Side-chain replacements in a minibinder against RsfS

The target is the ribosomal silencing factor RsfS from Chloroflexota.

Target sequence: MNTRWRHSLDALELARHIVDVVEDNKAQDIVLLDLRPDTVIADFFVICNGSSDRQLRALTDYIREGLKEDYKVRPFAVEGKPESGWVLLDYGDVVVHIFTAEQREFYGLESLWGEVANVLLSIQ

Starting minibinder sequence: GSRRLRITATINLRRNPPQGGSLAWIRHTVTALDGPERPPFRMPLSLIIFEWDPDLDEDENHARFLAEVEETEAELRERAAEAAEEYFGQ

Co-folded model of the target and the binder:
Amino acid sequence: MNTRWRHSLDALELARHIVDVVEDNKAQDIVLLDLRPDTVIADFFVICNGSSDRQLRALTDYIREGLKEDYKVRPFAVEGKPESGWVLLDYGDVVVHIFTAEQREFYGLESLWGEVANVLLSIQ
Amino acid sequence: GSRRLRITATINLRRNPPQGGSLAWIRHTVTALDGPERPPFRMPLSLIIFEWDPDLDEDENHARFLAEVEETEAELRERAAEAAEEYFGQ
Repeated sequence: MNTRWRHSLDALELARHIVDVVEDNKAQDIVLLDLRPDTVIADFFVICNGSSDRQLRALTDYIREGLKEDYKVRPFAVEGKPESGWVLLDYGDVVVHIFTAEQREFYGLESLWGEVANVLLSIQ
Repeated sequence: GSRRLRITATINLRRNPPQGGSLAWIRHTVTALDGPERPPFRMPLSLIIFEWDPDLDEDENHARFLAEVEETEAELRERAAEAAEEYFGQ
């Protein structure tokens, strides 16, 4: 675990950059949820689909490499496996969920958070 | 040193029996209650994906889910305390 304290990085800017990365790499159904001010889990969720296990892995790698290069930022954790259809990247204030379409429908995260979250961006 | 700490667990639960179970998000945050002011310490987010047993009823599956959440939270709280001793003990 990286013990360096994370500071001064704008969470919305980071979330928007992640959206750009996944859009540029052909992720589908991209949603940016604003969870403020009513939760302490994260400030933002980025949720998107990949078409296959391989694309889930590729999107994960693109996000990690892009954020490392552009912001010198690494995730606190990466959970799940591409072959399970759900990968989670925890950047602290921003959490990224990469799903296959089937698993996204199965878990329904947007419905879970819909009462408290605002959709800031939706890219089909 | 004997720095006083507050460990807060934030837990969000969702039940979705027709779609395959229950989910829990758990994050611990540790704050120092005394001494020099330092930023709160956030642990990595933990996700529990709990598959319901279709042969068991809703109440029994829910009880099993809550037991797993409780056990996992306790383990994560111990890890948070250990990590916080390193962070705040310097």

Nothing here comes from a binding experiment, as every structure and every outcome is a computed prediction.

Q: The starting design is the first template, the running best against which a variant is compared. What does Leu45→Gln do in one of its loops?

A: It is predicted to be very harmful. Binder Leu45 rests against target Ile41 and Val95, and its backbone forms a hydrogen bond with target Asp90. The glutamine variant cannot be placed reliably on the target, so its contacts are unknown. A polar amide is probably a poor partner for these hydrophobic side chains.

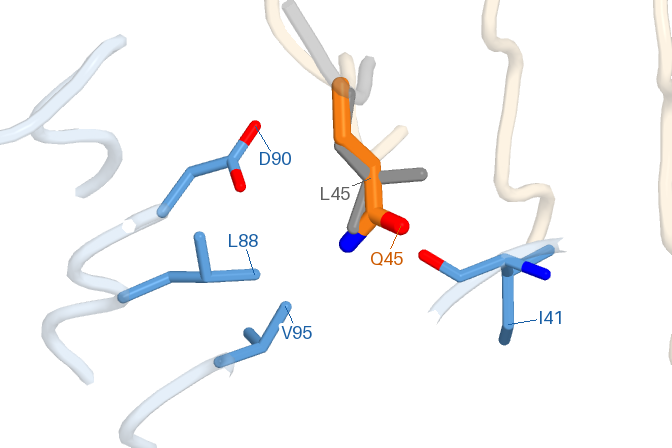
Leu45→Gln, with the old side chain in gray, the new one in orange, and target Ile41, Leu88, Asp90 and Val95 in blue. Throughout, dashed lines are the polar contacts of just the one model drawn; the text follows the consensus of the predictions, so the two can differ.

Q: How does Arg14→Leu fare on the binder's first strand?

A: The replacement is predicted to be harmless but no improvement, so the template stays. Arginine lies against target Leu112, whereas leucine only grazes that residue and target Tyr107. A hydrophobic side chain suits such neighbours in principle, but this one seems not to reach them well.

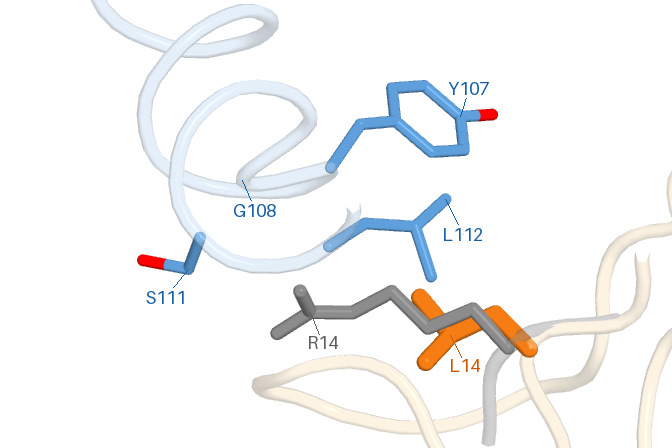
Arg14→Leu beside target Tyr107, Gly108, Ser111 and Leu112.

Q: What happens with Leu45→Tyr in the binder's loop?

A: The predicted effect is strongly harmful. No trustworthy binding arrangement emerges to compare with leucine's fit against target Ile41 and Val95. Tyrosine offers plenty of nonpolar surface, but its rigid ring may be too bulky here, and its hydroxyl would need a polar partner if buried.

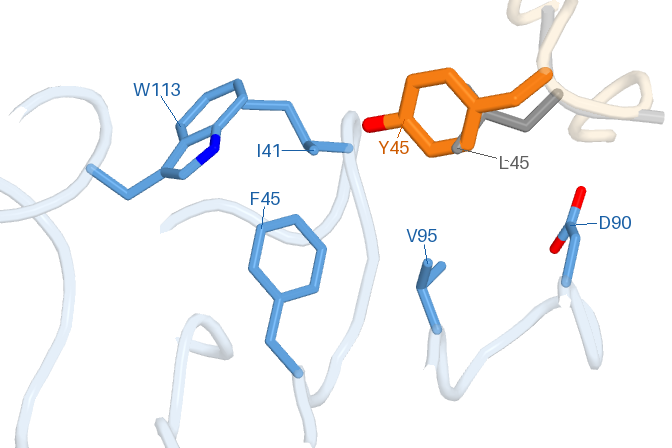
Leu45→Tyr with target Ile41, Phe45, Asp90, Val95 and Trp113.

Q: What about Arg14→Phe on the first strand?

A: This is predicted to be very helpful, and the variant becomes the template. Phenylalanine keeps arginine's contact with target Leu112 and also reaches target Trp113. Meanwhile, binder Trp25 leaves target Leu112 and meets target Phe45 and His97, and binder Arg42 gains a hydrogen bond to the backbone of target Gly92. Since leucine brings no gain at position 14, the benefit probably comes from the reach and flat face of the ring, beyond simply removing a charge.

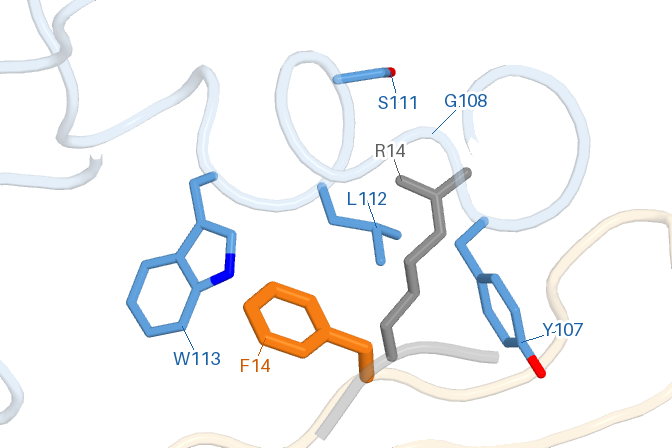
Arg14→Phe near target Tyr107, Ser111, Leu112 and Trp113.

Q: With Phe14 in place, what is the effect of Trp25→Phe on the binder's second strand?

A: It is predicted to be neutral, and the template keeps tryptophan. The large indole touches target Phe45, Trp86, His97, Leu109 and Trp113, of which phenylalanine retains only Trp113. A salt bridge from binder Arg42 to target Asp43 also disappears. The contacts do not explain why these losses cost so little.

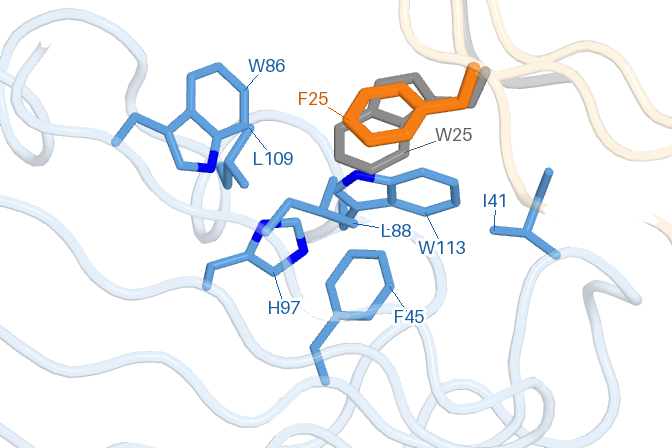
Trp25→Phe among target Phe45, Trp86, His97, Leu109 and Trp113.

Q: How does the same strand respond to Leu23→Phe?

A: The replacement is predicted to be harmful. Leucine touches target Tyr107, and phenylalanine extends this to target Trp86, Leu109 and Leu112. Binder Leu45 and Leu47 gain contacts too. However, binder Thr10 and Arg27 no longer sit against the side of target Ile41, and binder Arg42 loses its hydrogen bond to target Gly92. The larger ring may win its local contacts by disturbing the fit elsewhere.

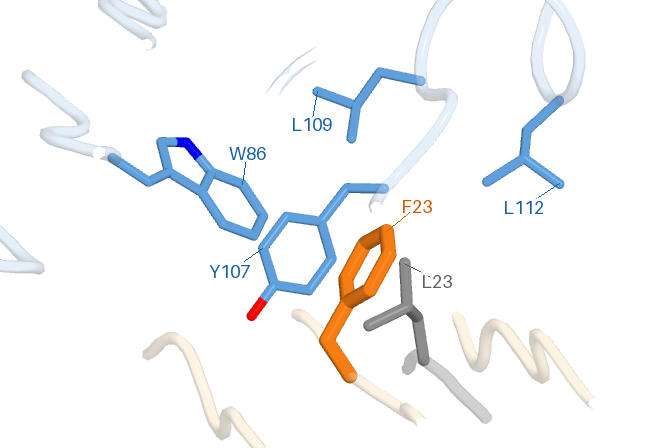
Leu23→Phe with target Trp86, Tyr107, Leu109 and Leu112.

Q: What does Leu45→Arg do in the loop?

A: It is predicted to be severely harmful. The modelled complex is too uncertain to give new contacts. Arginine might seem a natural partner for target Asp90, but leucine's hydrogen bond to that residue comes from its backbone. Its side chain lies against target Ile41 and Val95, where a long, charged group is likely to be unwelcome.

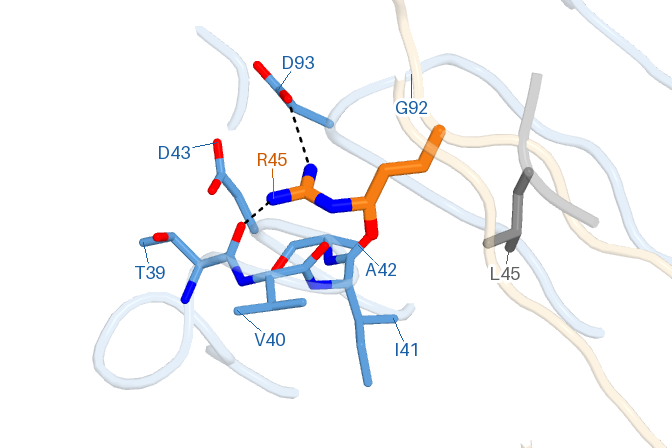
Leu45→Arg with target Val40, Ile41, Asp43, Gly92 and Asp93.

Q: And Gln19→Arg, in the loop between the binder's first and second strands?

A: This one is predicted to be harmless, with no gain to carry forward. Both side chains lean on target Phe106, suggesting that the carbon stretch of either can serve, whatever its polar tip. Binder Arg27 loses its packing against target Ile41, and binder Arg42 its salt bridge to target Asp43, at no evident cost.

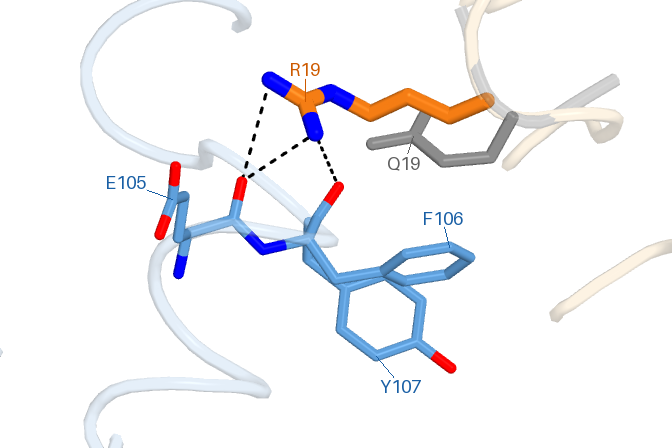
Gln19→Arg next to target Glu105, Phe106 and Tyr107.

Q: How does Leu45→Phe compare with the template?

A: It is predicted to be very harmful, and the binder's position on the target becomes uncertain. Phenylalanine is as nonpolar as leucine, so polarity alone cannot account for the results at this loop position. The site by target Ile41 and Val95 appears to select for shape as well, preferring a compact aliphatic group to a ring.

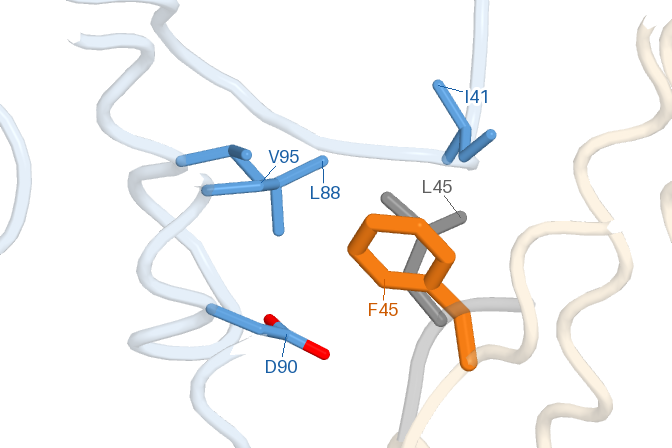
Leu45→Phe alongside target Ile41, Leu88, Asp90 and Val95.

Q: What comes of Leu47→Phe on the binder's third strand?

A: A harmful effect is predicted, so leucine stays. Phenylalanine preserves the contact with target Trp86 and adds target Leu88, while binder Trp25 loses touch with target Phe45. The extra bulk may shift the neighbouring strand, although this exchange of contacts does not settle the cause.

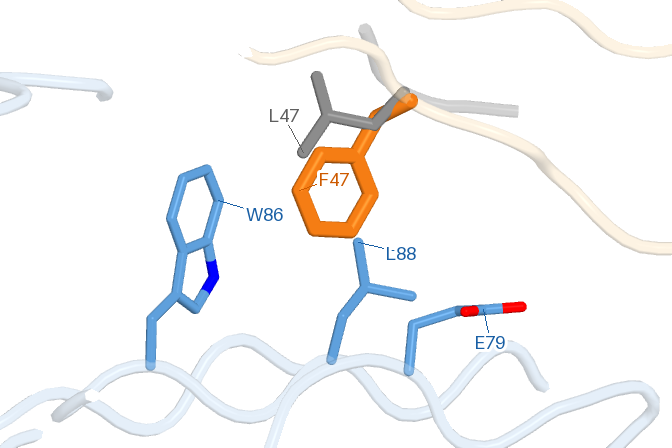
Leu47→Phe near target Glu79, Trp86 and Leu88.

Q: What does Gly21→Phe do on the second strand?

A: It is predicted to be helpful, and the new template carries both Phe14 and Phe21. Glycine has no side chain and makes no lasting contact, whereas the ring settles against Phe106 and Tyr107 in a helical part of the target. Covering these aromatic residues plausibly supplies the gain. Elsewhere, binder Leu45 adds packing against target Asp90, binder Arg27 loses packing against target Ile41, and binder Arg42 gives up its salt bridge to target Asp43.

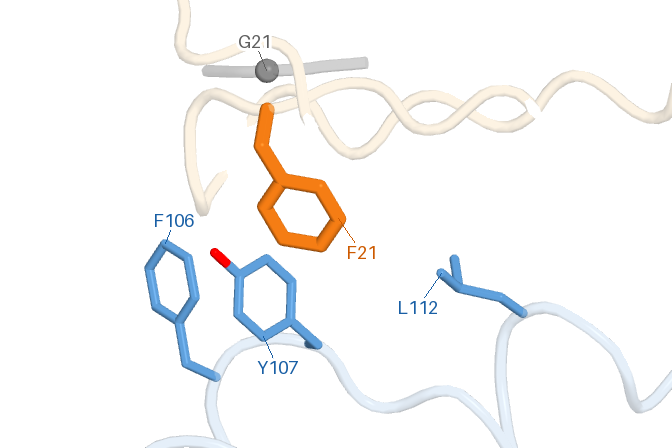
Gly21→Phe with target Phe106, Tyr107 and Leu112.

Q: What is the effect of Met43→Ser in a binder loop?

A: The prediction is neutral, and the template is unchanged. Methionine only brushes target Asp90, and serine makes similarly faint contact with target Phe76. Binder Trp25 picks up target Leu88. Tolerance of such a change in size and polarity suggests that position 43 contributes little to the interface.

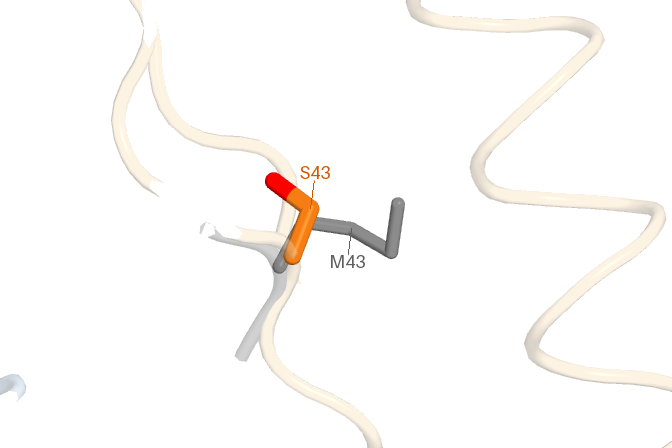
Met43→Ser, with no target residue near enough to be drawn.

Q: How does Trp25→Phe fare on the template that includes Phe21?

A: Here it is predicted to be helpful, and Phe25 joins Phe14 and Phe21 in the template. The smaller ring keeps target Ile41 and Trp113 but lets go of target Phe45, His97 and Leu109, and binder Leu45 loses its packing against target Asp90. These losses do not explain an improvement. The same replacement is neutral on a template that differs only in having Gly21, so the two positions on this strand appear to be coupled. Perhaps a smaller residue at 25 lets the strand settle better once Phe21 is engaged.

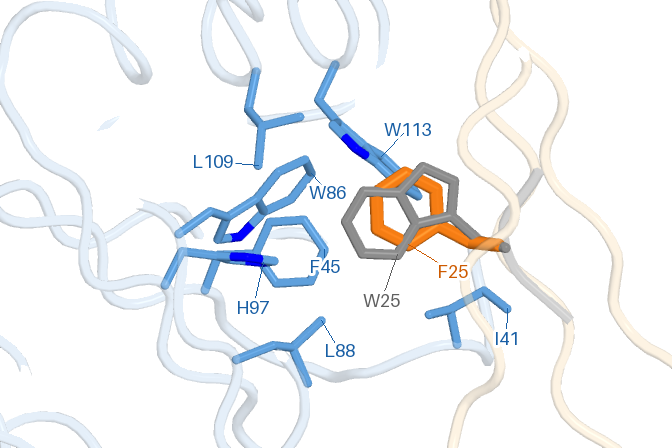
Trp25→Phe amid target Ile41, Phe45, His97, Leu109 and Trp113.

Q: What happens with Thr10→Asn on the first strand?

A: It is predicted to be harmless without being useful, so threonine remains. Threonine touches target Val40 and Ile41, while the more polar asparagine holds only Val40. Binder Leu45 regains its packing against target Asp90. The contact between binder position 10 and target Ile41 seems dispensable in this setting.

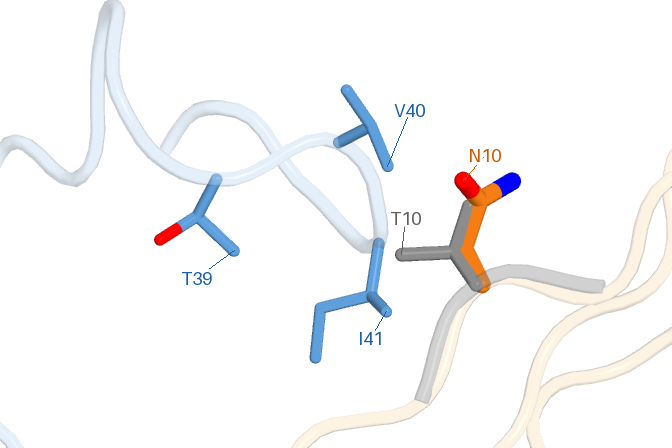
Thr10→Asn beside target Thr39, Val40 and Ile41.

Q: What does Leu23→Phe do now that binder Phe21 and Phe25 flank it?

A: The replacement is predicted to be very harmful. The ring abandons leucine's partner, target Tyr107, for target Leu109 and Leu112, and binder Phe21 loses its own contact with Leu112. New packing of binder Phe25 against target His97 and binder Leu45 against target Asp90 does not compensate. Phenylalanine is probably too large for position 23 on either template, and here it may also compete with Phe21 for space.

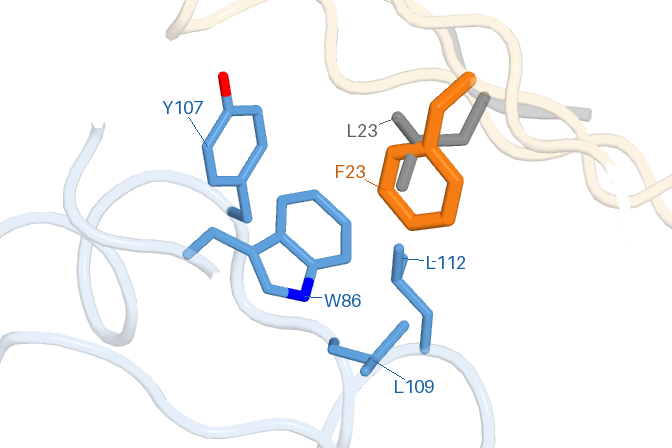
Leu23→Phe among target Trp86, Tyr107, Leu109 and Leu112.

Q: How about Ile7→Val on the first strand?

A: It is predicted to be neutral and is not adopted. Neither residue makes a persistent contact with the target. Both are branched hydrophobic residues well suited to strands, so this small trim probably leaves the binder's fold much as it is.

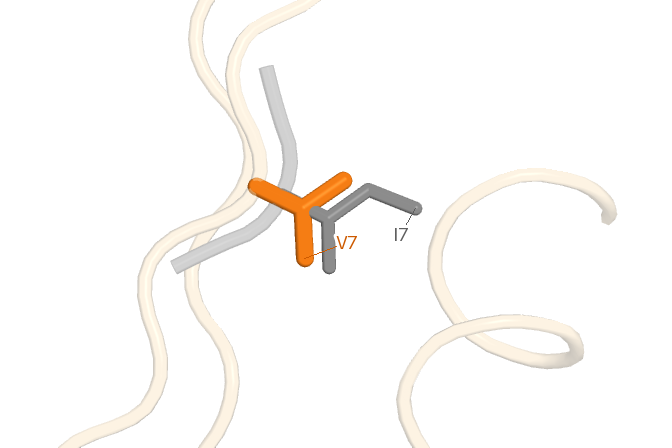
Ile7→Val, with no target residue within drawing distance.

Q: What is the result of Phe14→Trp on that strand?

A: A strongly harmful effect is predicted. Phenylalanine spans target Leu112 and Trp113, but tryptophan keeps only Leu112. Binder Asn12 also loses a hydrogen bond to target Thr39, and binder Phe21 parts from target Leu112, although binder Arg42 gains a salt bridge to target Asp43. Being aromatic is apparently not enough, and the larger indole may be unable to sit where the phenyl ring does.

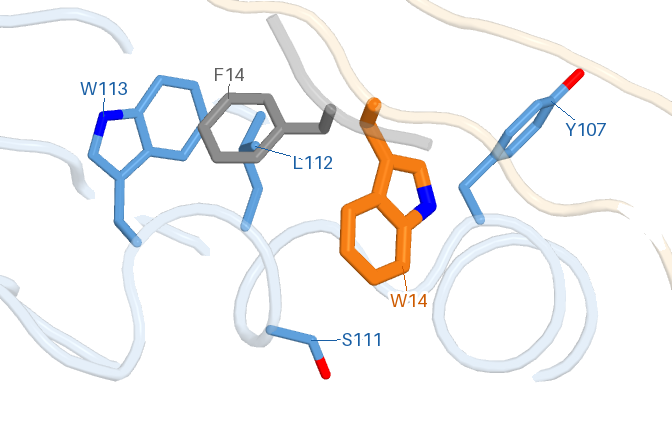
Phe14→Trp with target Tyr107, Ser111, Leu112 and Trp113.

Q: How does Arg27→Lys fare on the second strand?

A: It is predicted to be very harmful despite preserving the charge. Arginine forms hydrogen bonds to the backbone of target Ile41 and Gly92 and a salt bridge with target Asp90. Lysine still bonds to Ile41 and lies against it, but the Gly92 and Asp90 links vanish, as does the contact of binder Phe21 with target Leu112. Arginine's broad guanidinium group can probably bridge partners that lysine's compact amine cannot reach together.

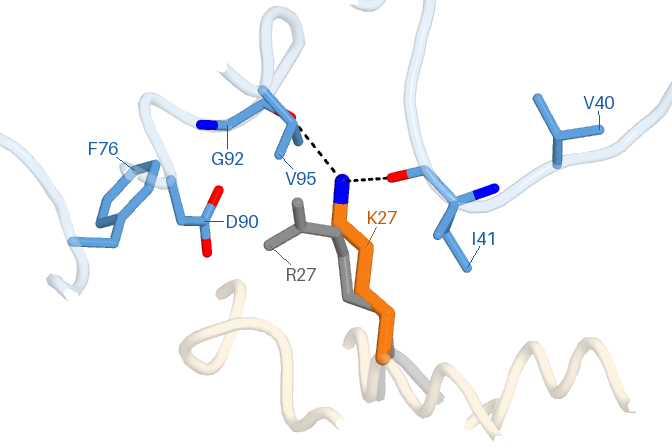
Arg27→Lys near target Val40, Ile41, Asp90 and Gly92.

Q: What does Leu45→Met do in the loop?

A: It is predicted to be harmful, though less so than the other replacements at this position. Methionine keeps target Ile41 and Val95 and the backbone hydrogen bond to target Asp90, and it adds target Leu88. Binder Phe21, however, loses target Leu112. A flexible nonpolar chain seems to fit where rings and polar groups do not, while still matching the site less well than branched leucine.

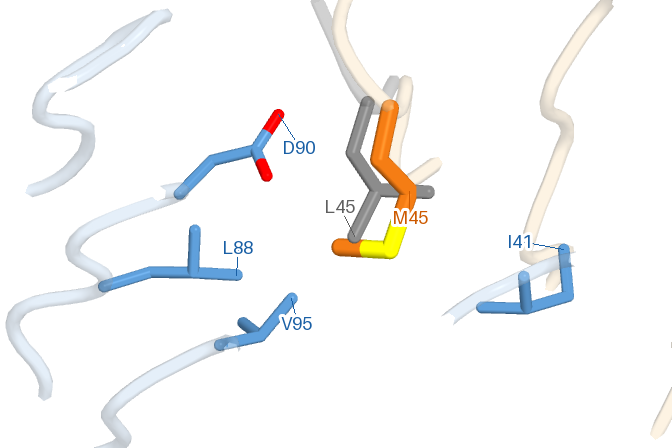
Leu45→Met with target Ile41, Leu88, Asp90 and Val95.

The best design of the series is Arg14→Phe + Gly21→Phe + Trp25→Phe. It is predicted to be far better than the starting design, and its interface is modelled with confidence.

Final sequence: GSRRLRITATINLFRNPPQGFSLAFIRHTVTALDGPERPPFRMPLSLIIFEWDPDLDEDENHARFLAEVEETEAELRERAAEAAEEYFGQ

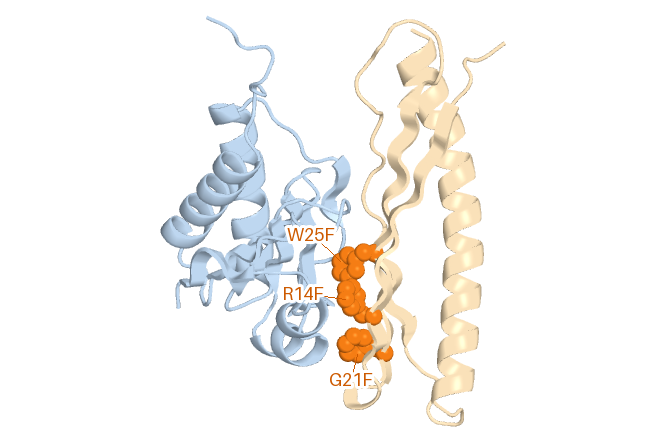
The whole final complex, with the target in pale blue, the binder in pale orange and the side chains that differ from the start as orange spheres.

Against RsfS, the predictions favor hydrophobic side chains of closely matched size. The target's helical surface of Phe106, Tyr107, Leu112 and Trp113 is best served by phenylalanine at binder positions 14 and 21. Phenylalanine is also preferred at binder position 25, against target Ile41 and Trp113, but its advantage appears only with Phe21 present. Leucine is favored over phenylalanine at binder positions 23 and 47, facing target Tyr107 and Trp86 respectively.

Around target Ile41 and Asp90, the predictions favor keeping binder Leu45 for its compact nonpolar fit and binder Arg27 for its hydrogen bonds and salt bridge. Binder positions 7, 10, 19 and 43 each tolerate the one replacement tried. The changes to avoid are polar, charged or aromatic residues at 45, with methionine a lesser setback, along with lysine at 27, tryptophan at 14 and phenylalanine at 23 or 47. In these models, a larger side chain that touches more of the target does not reliably make a better design, so each needs to be judged together with its neighbours.